User: What surface does this nanobody cover on its target, a GIY-YIG catalytic domain-containing protein from Bacillota?

Target sequence: MDRKKELKEQYKQMKSEMGIFAVRTKDGTKYFLETTQNLKGKINSTRFQLQHGSHPNKAMQNEWNQRGENNFVIEILEKLEYDKDDETKTDYSEELSIMKMLWEEKLNKN

Starting nanobody: EVQLVESGGGLVQPGGSLRLSCAASRFSLNIYAMYWVRQAPGKGLEWVSEIITWLGITKYPDSVKGRFTISRDNAKNTLYLQMNSLRPEDTAVYYCAALDLRLWLRRRRDEDYRGQGTLVTVSS

Structure prediction before any mutation:
């Protein structure tokens, strides 16, 4: 009983930050938006994949290769808060899809 | 500002059906979460249906699941609630509501726009 409670509390404290980030050129002419329930991990893996030519988004990989890493920024645009009123909720894909749509609409109004 | 007007309420026998309408103005449905809430006599507000129109996703509490269906007609800018197999405990004033998706994402659900309501009475 007490051990299970300790593990549950450790898990809650280890919750990953979630949200939307951009892979963009420094001049702002090209950008790619990604959402994830693990911002730190996804940003790290994205940078690793781009550096090694293995990112699954070929348009992003091609821009990275052509422009060079020094001309790119990978940055968090917005974090999504966990639902404090429903601690059992683990799937936030609906919220992340809405967040991405709102950011795409905001950036397209440039 | 968003304006919402509900209609279609009335008296119906148990087991009957009603369709409520909510005419909306001054907003695009795509950037709002739309929902129905109800207030029975002497009770608080109870959520009964939600649609995220951008995603086409609908949600219902167990109390109405399988009996109520939320839908929309974008050409008429109108939200509907189809209520089937009505029970006396469904008697309430029904309100249409809209919440900006930016506020919805931030869990600020108390900042919705709400209409004046339409009365549904389920009685023999």
């Amino acid at each position: 009983m007490d051990r299970k409670k300790e593990l549950k509390e450790q898990y809650k404290q280890m919750k990953s930050e979630m949200g939307i980030f951009a892979v963009r050129t420094k001049d702002g002419t090209k950008y790619f938006l990604e959402t994830t329930q693990n911002l730190k991990g996804k940003i790290n893996s994205t940078r690793f994949q781009l550096q090694h030519g293995s990112h699954p988004n070929k348009a992003m990989q091609n821009e990275w290769n052509q422009r060079g890493e020094n001309n790119f920024v990978i940055e968090i645009l917005e974090k999504l808060e966990y639902d404090k009123d429903d601690e059992t909720k683990t799937d936030y894909s609906e919220e992340l899809s809405i967040m991405k749509m709102l950011w795409e609409e905001k950036l397209n109004k440039n | 500002e968003v304006q919402l007007v509900e209609s279609g309420g009335g008296l119906v026998q148990p087991g009957g059906s009603l369709r409520l309408s909510c005419a909306a103005s001054r907003f695009s449905l795509n950037i709002y979460a739309m929902y129905w809430v109800r207030q029975a006599p002497g009770k608080g507000l109870e959520w009964v249906s939600e649609i995220i129109t951008w995603l086409g996703i609908t949600k219902y509490p167990d109390s109405v699941k399988g009996r109520f269906t939320i839908s929309r007609d974008n050409a008429k800018n109108t939200l509907y609630l189809q209520m089937n197999s009505l029970r006396p405990e469904d008697t309430a004033v029904y309100y249409c509501a809209a919440l900006d998706l930016r506020l919805w994402l931030r869990r600020r659900r108390d900042e919705d726009y709400r209409g004046q309501g339409t009365l549904v009475t389920v009685s023999s």

Expert: It covers a helical stretch where hydrophobic side chains lie among glutamates, along with neighbouring loop residues. All structures and outcomes here are computed predictions, and none comes from an experiment. Numbering runs sequentially along each chain, without an antibody scheme. Each design is compared with the parent sequence, meaning the best one so far.

User: Does the I31K variant hold on to the target more tightly?

Expert: Yes, by prediction, and I31K enters the parent sequence. In CDR1, the isoleucine only grazes target E105, whereas lysine forms a salt bridge with it. That pairing may help in this setting, although it also brings the new positive charge close to target K109.

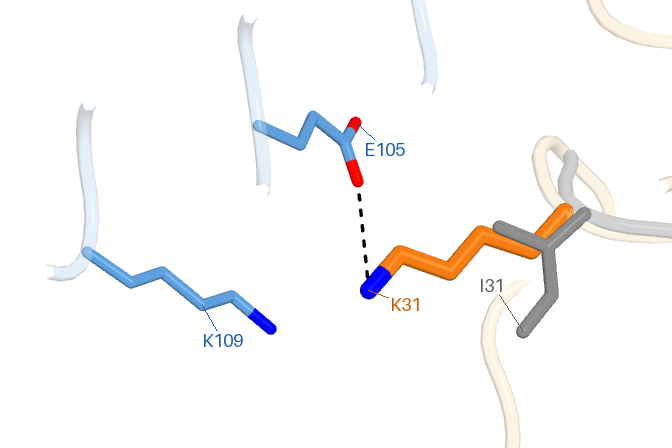
I31K beside target E105 and K109, with the old side chain gray, the new one orange and target residues blue. The close-ups each come from a single predicted structure, whose polar contacts are dashed; the description keeps to bonds found in a majority of the models.

User: Does R102V leave the nanobody's affinity intact?

Expert: No, predicted affinity drops sharply. R102 in CDR3 makes only light contact with target L102, yet with valine the nanobody has no reliable placement on the target. So slight a contact does not explain so large a loss.

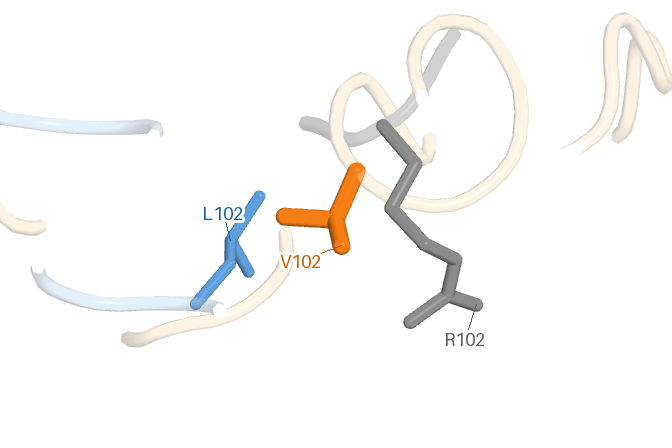
R102V near target L102, overlaid on the parent's pose.

User: After R107E, does the nanobody bind more or less avidly?

Expert: Far less avidly, the predictions suggest. R107 in CDR3 rests against target D83 and forms a salt bridge with it, while the glutamate variant yields no trustworthy complex. Reversing the charge probably turns attraction into repulsion beside this acidic loop.

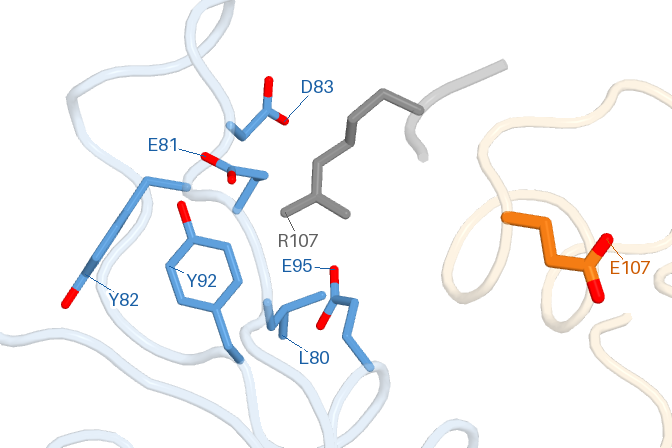
R107E overlaid on the parent's pose, near target E81, D83 and E95.

User: Does L105H improve binding, or is it a liability?

Expert: It is predicted to be a serious liability. L105 in CDR3 nestles against target E95, I98 and M99, and no convincing binding arrangement emerges with histidine. A polar ring is probably a poor substitute for leucine on this largely hydrophobic patch.

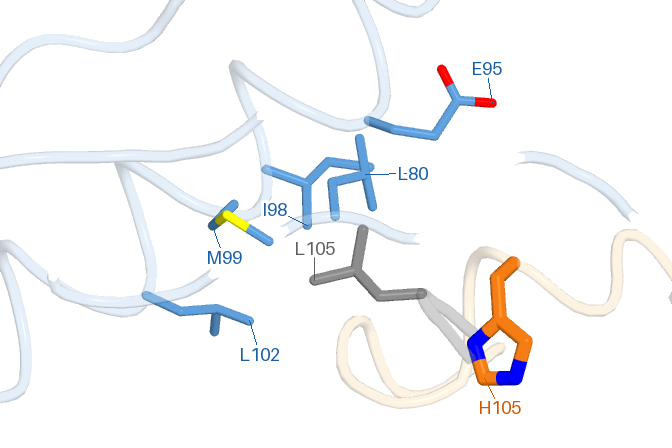
L105H among target E95, I98, M99 and L102.

User: Does R107N give a tighter hold on the target?

Expert: Seemingly not; the modelled grip loosens greatly. Arginine's pairing with target D83 gives way to a complex too uncertain to interpret. Asparagine is neutral and shorter, which suggests that avoiding repulsion is not enough and that the position needs positive charge, reach or both.

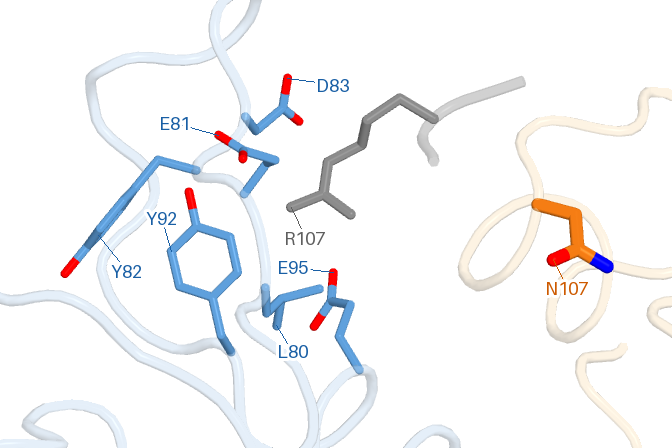
R107N on the parent's pose, with target Y82, D83 and E95.

User: Is affinity preserved with R107T?

Expert: No, computed affinity falls steeply, and the nanobody cannot be placed with confidence. Threonine is short, branched and uncharged, so it presumably cannot reproduce either arginine's packing or its salt bridge at target D83.

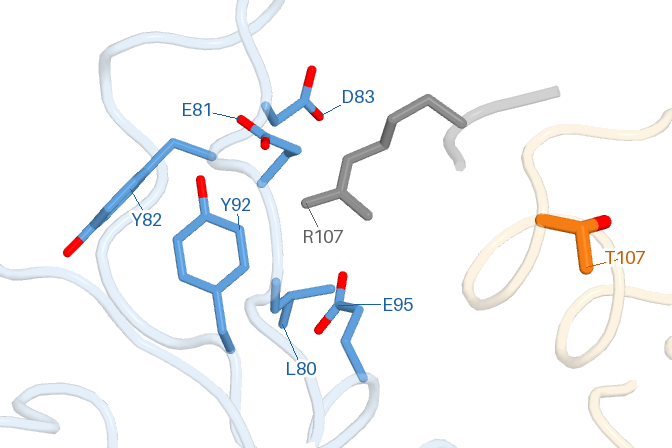
R107T superimposed on the parent's pose, near target D83, Y92 and E95.

User: With I57T, is binding more or less avid?

Expert: More avid, by prediction, so I57T joins I31K in the parent sequence. The CDR2 isoleucine lies against target E94, while threonine only brushes it, and binder I52 also loses its packing against target I98. A smaller, polar residue may be more comfortable beside a glutamate, but the contacts alone do not explain the gain.

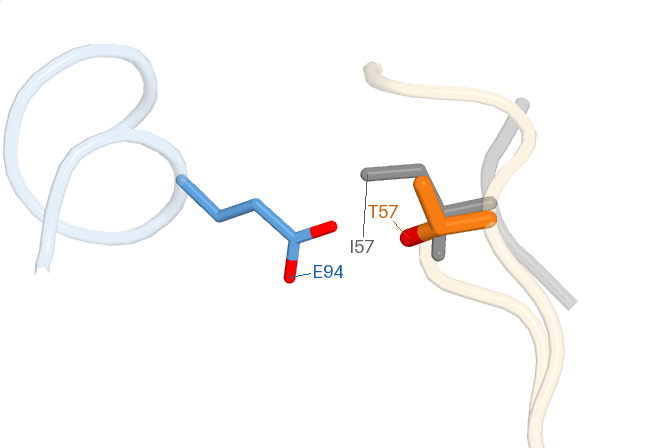
I57T next to target E94.

User: Now that T57 is present, is L105H a help or a liability?

Expert: It remains a major predicted liability. Leucine still sits against target E95, I98 and M99, and histidine again leaves the binding mode unresolved. The change in CDR2 does not appear to compensate for disturbing this CDR3 contact.

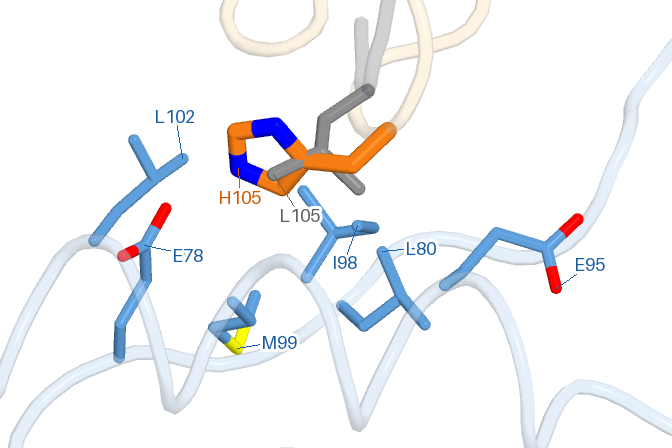
L105H with target E78, L80, E95, I98, M99 and L102.

User: Does the L29I variant grip the target more firmly?

Expert: Seemingly not; its predicted grip stays similar, and the parent sequence keeps L29. Neither side chain at this CDR1 position makes lasting contact with the target. Binder R107 gains packing against target E95, without an evident benefit.

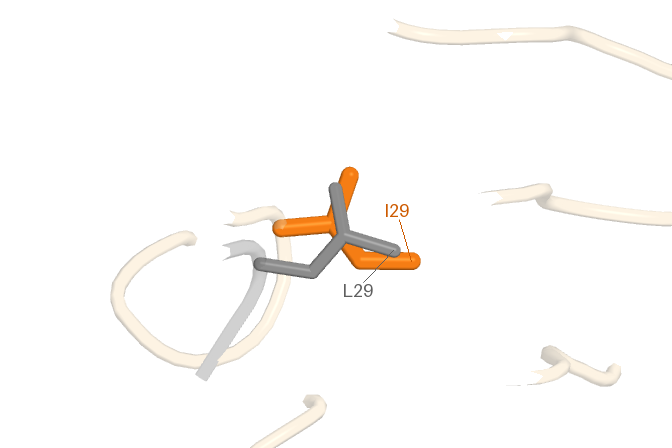
L29I, with no target residue close enough to be drawn.

User: Do T53V and E111R together leave affinity unchanged?

Expert: No, predicted affinity actually increases, and both enter the parent sequence. Neither position 53 in CDR2 nor 111 in CDR3 touches the target consistently, before or after. Elsewhere, binder K59 regains a salt bridge with target E94 that is also seen in the starting design. A more positive charge could suit this acidic surface, or the loops could settle differently, but neither replacement can be credited alone.

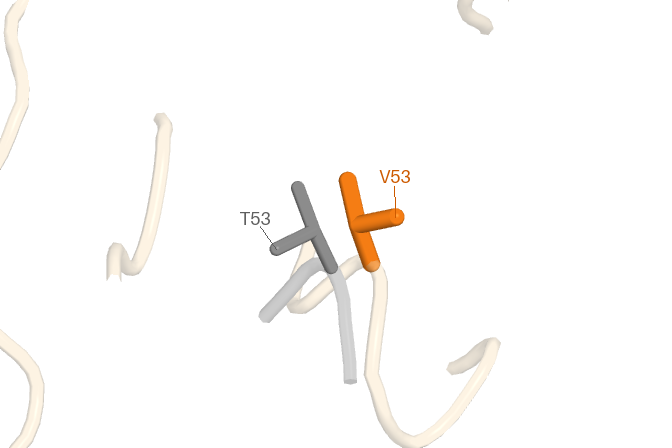
T53V, with no target residue within drawing range.

User: After L55H, does the nanobody bind more or less avidly?

Expert: Apparently neither; modelled binding looks unchanged, so L55 stays. This CDR2 leucine lies against target E94 and I98. Histidine keeps the E94 contact and adds a hydrogen bond to it, but gives up I98, so a polar gain may offset a hydrophobic loss.

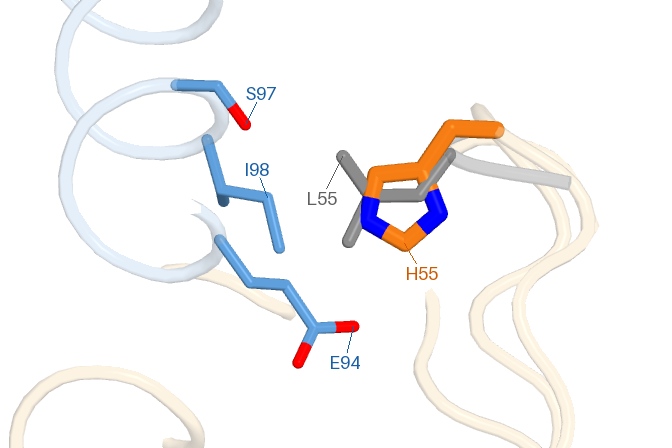
L55H beside target E94, S97 and I98.

User: Does combining K31R and R107K improve binding or harm it?

Expert: Neither; the pair is predicted to be neutral and is not carried forward. Binder R31 keeps the salt bridge to target E105 without the close approach to target K109. Binder K107 keeps the packing and salt bridge at target D83, but lacks the bridge that arginine makes to target E95 in this parent. Either long, positive side chain seems acceptable, though opposing effects could be cancelling.

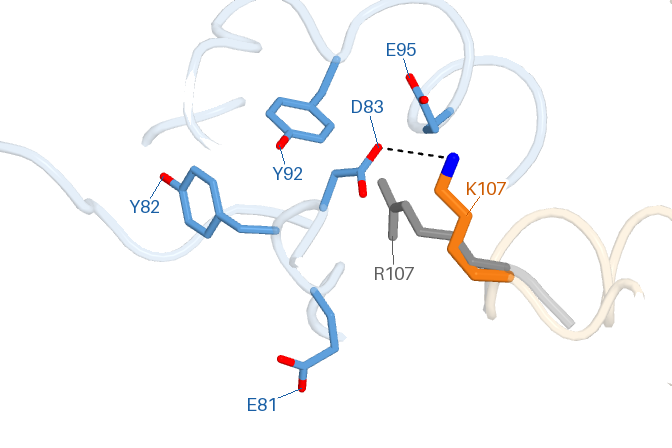
R107K near target Y82, D83, Y92 and E95.

User: Does the W54A variant hold on more tightly?

Expert: Seemingly not; its computed grip is about the same, and the parent sequence retains W54. The CDR2 tryptophan covers target S97, I98 and M101, while alanine reaches only M101. Meanwhile, target E94 gains a hydrogen bond from binder T57 and packing from binder W104, which may make up for the missing ring.

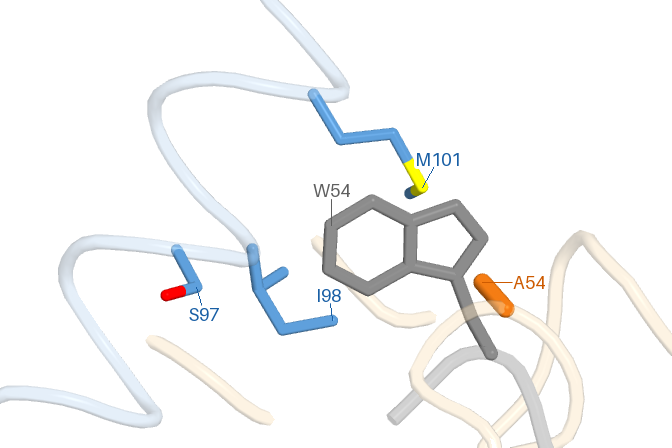
W54A facing target S97, I98 and M101.

User: Is affinity intact after I52L and L105Q together?

Expert: No, predicted affinity drops a long way. In the parent, I52 in CDR2 just grazes target I98, and binder L105 fits against target E95, I98 and M99. The variant has no dependable bound arrangement. A polar glutamine on that patch is a plausible cause, given the histidine results, but a contribution from I52L cannot be excluded.

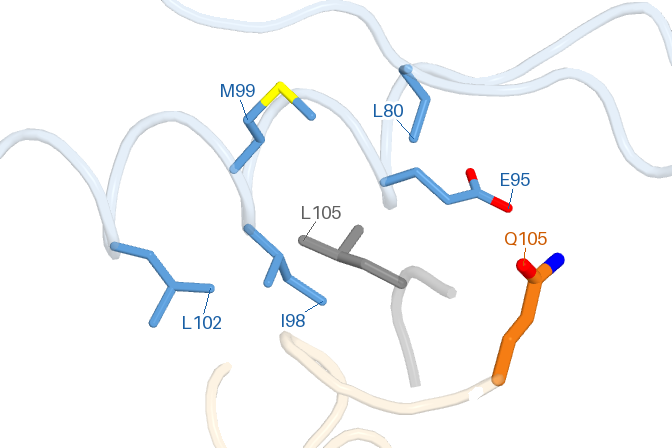
L105Q laid over the parent's pose, among target E95, I98 and M99.

User: Does I52Y make binding more or less avid?

Expert: Much less avid, according to the prediction. Isoleucine's light touch on target I98 is exchanged for tyrosine packing against target E94. The larger ring may disturb how CDR2 meets the helix, although the contacts do not account for the size of the loss.

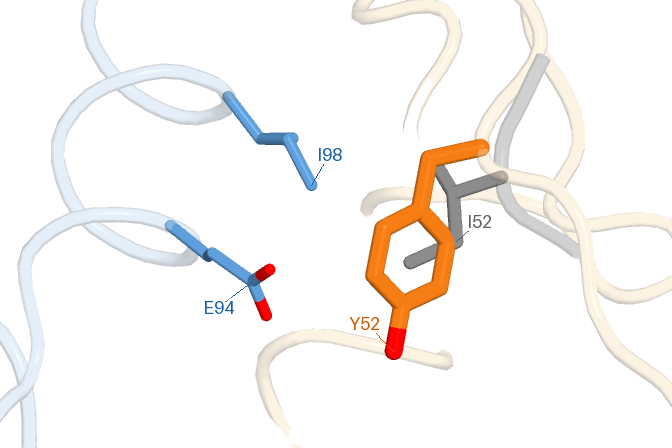
I52Y near target E94 and I98.

User: Is L105G an improvement or a liability?

Expert: It is a severe liability for modelled binding. Glycine removes the side chain that meets target E95, I98 and M99, and no credible complex results. Since deleting the side chain hurts, as does making it polar, leucine's hydrophobic bulk probably matters in itself.

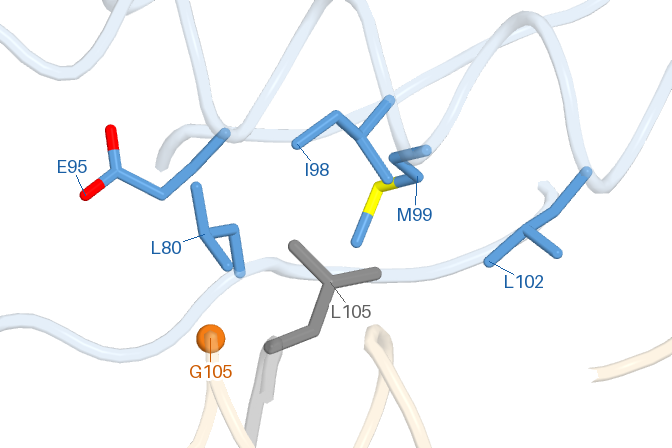
L105G beside target L80, E95, I98, M99 and L102.

User: Does going back to isoleucine with K31I tighten the hold?

Expert: Seemingly not; the predicted grip stays similar, and K31 remains. Isoleucine makes no persistent target contact, so both the salt bridge to target E105 and the like-charge approach to target K109 disappear. Lysine's earlier advantage therefore seems to depend on the rest of the sequence.

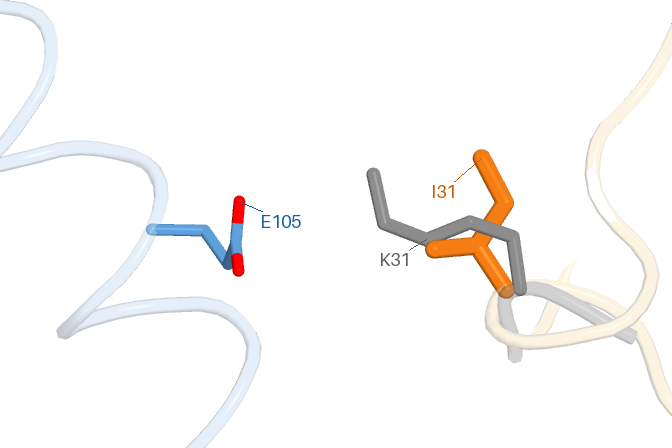
K31I near target E105.

User: Do I52W and T57Y together leave affinity intact?

Expert: No, computed affinity drops, and the parent sequence stands. Where the old residues make only glancing contact, binder W52 presses against target I98, and binder Y57 both packs and hydrogen bonds with target E94. Binder W54 also gains hydrogen bonds to target S97, including its backbone. However, the salt bridges from binder K59 to target E94 and from binder R107 to target D83 are lost. Those losses may outweigh the added contacts, though neither replacement is tested alone.

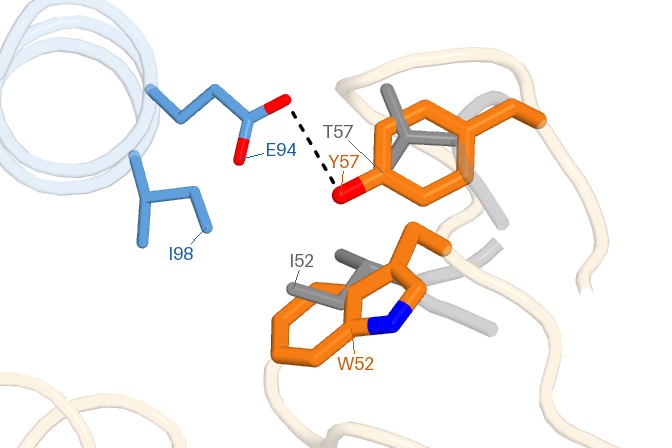
I52W and T57Y with target E94 and I98.

User: Which design ranks best overall?

Expert: It is the one carrying I31K, T53V, I57T and E111R. Its predicted binding is far better than that of the starting nanobody, with moderate confidence in the modelled interface.

Its sequence is: EVQLVESGGGLVQPGGSLRLSCAASRFSLNKYAMYWVRQAPGKGLEWVSEIIVWLGTTKYPDSVKGRFTISRDNAKNTLYLQMNSLRPEDTAVYYCAALDLRLWLRRRRDRDYRGQGTLVTVSS

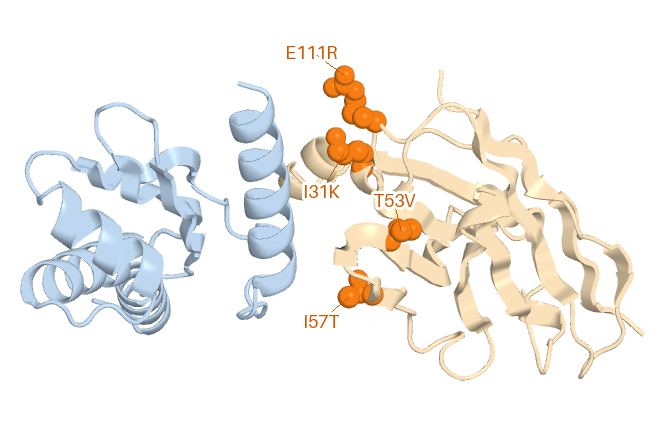
The whole final complex, with the target pale blue, the nanobody pale orange and side chains that differ from the start as orange spheres.

User: What does this target want from a binder?

Expert: The predictions favor hydrophobic packing around target I98 and M99, bordered by positive side chains that meet the acidic residues. The clearest preferences are in CDR3: leucine at 105, a long, positive side chain at 107 for target D83, and arginine over valine at 102. Binder L101 and W104 also lie against target I98, and binder K59 pairs with target E94, but no replacement tests those three.

Other binder positions are more forgiving. Alanine at 54 and histidine at 55 are each tolerated, and lysine at 31 helps in one background but is dispensable in another. Threonine is favored over isoleucine at 57, and V53 and R111 are favored as a pair.

The predictions argue against histidine or glycine at binder position 105, acidic or short neutral residues at 107, and bulky aromatics at 52. They also caution against adding contacts at the expense of the salt bridges to target D83 and E94.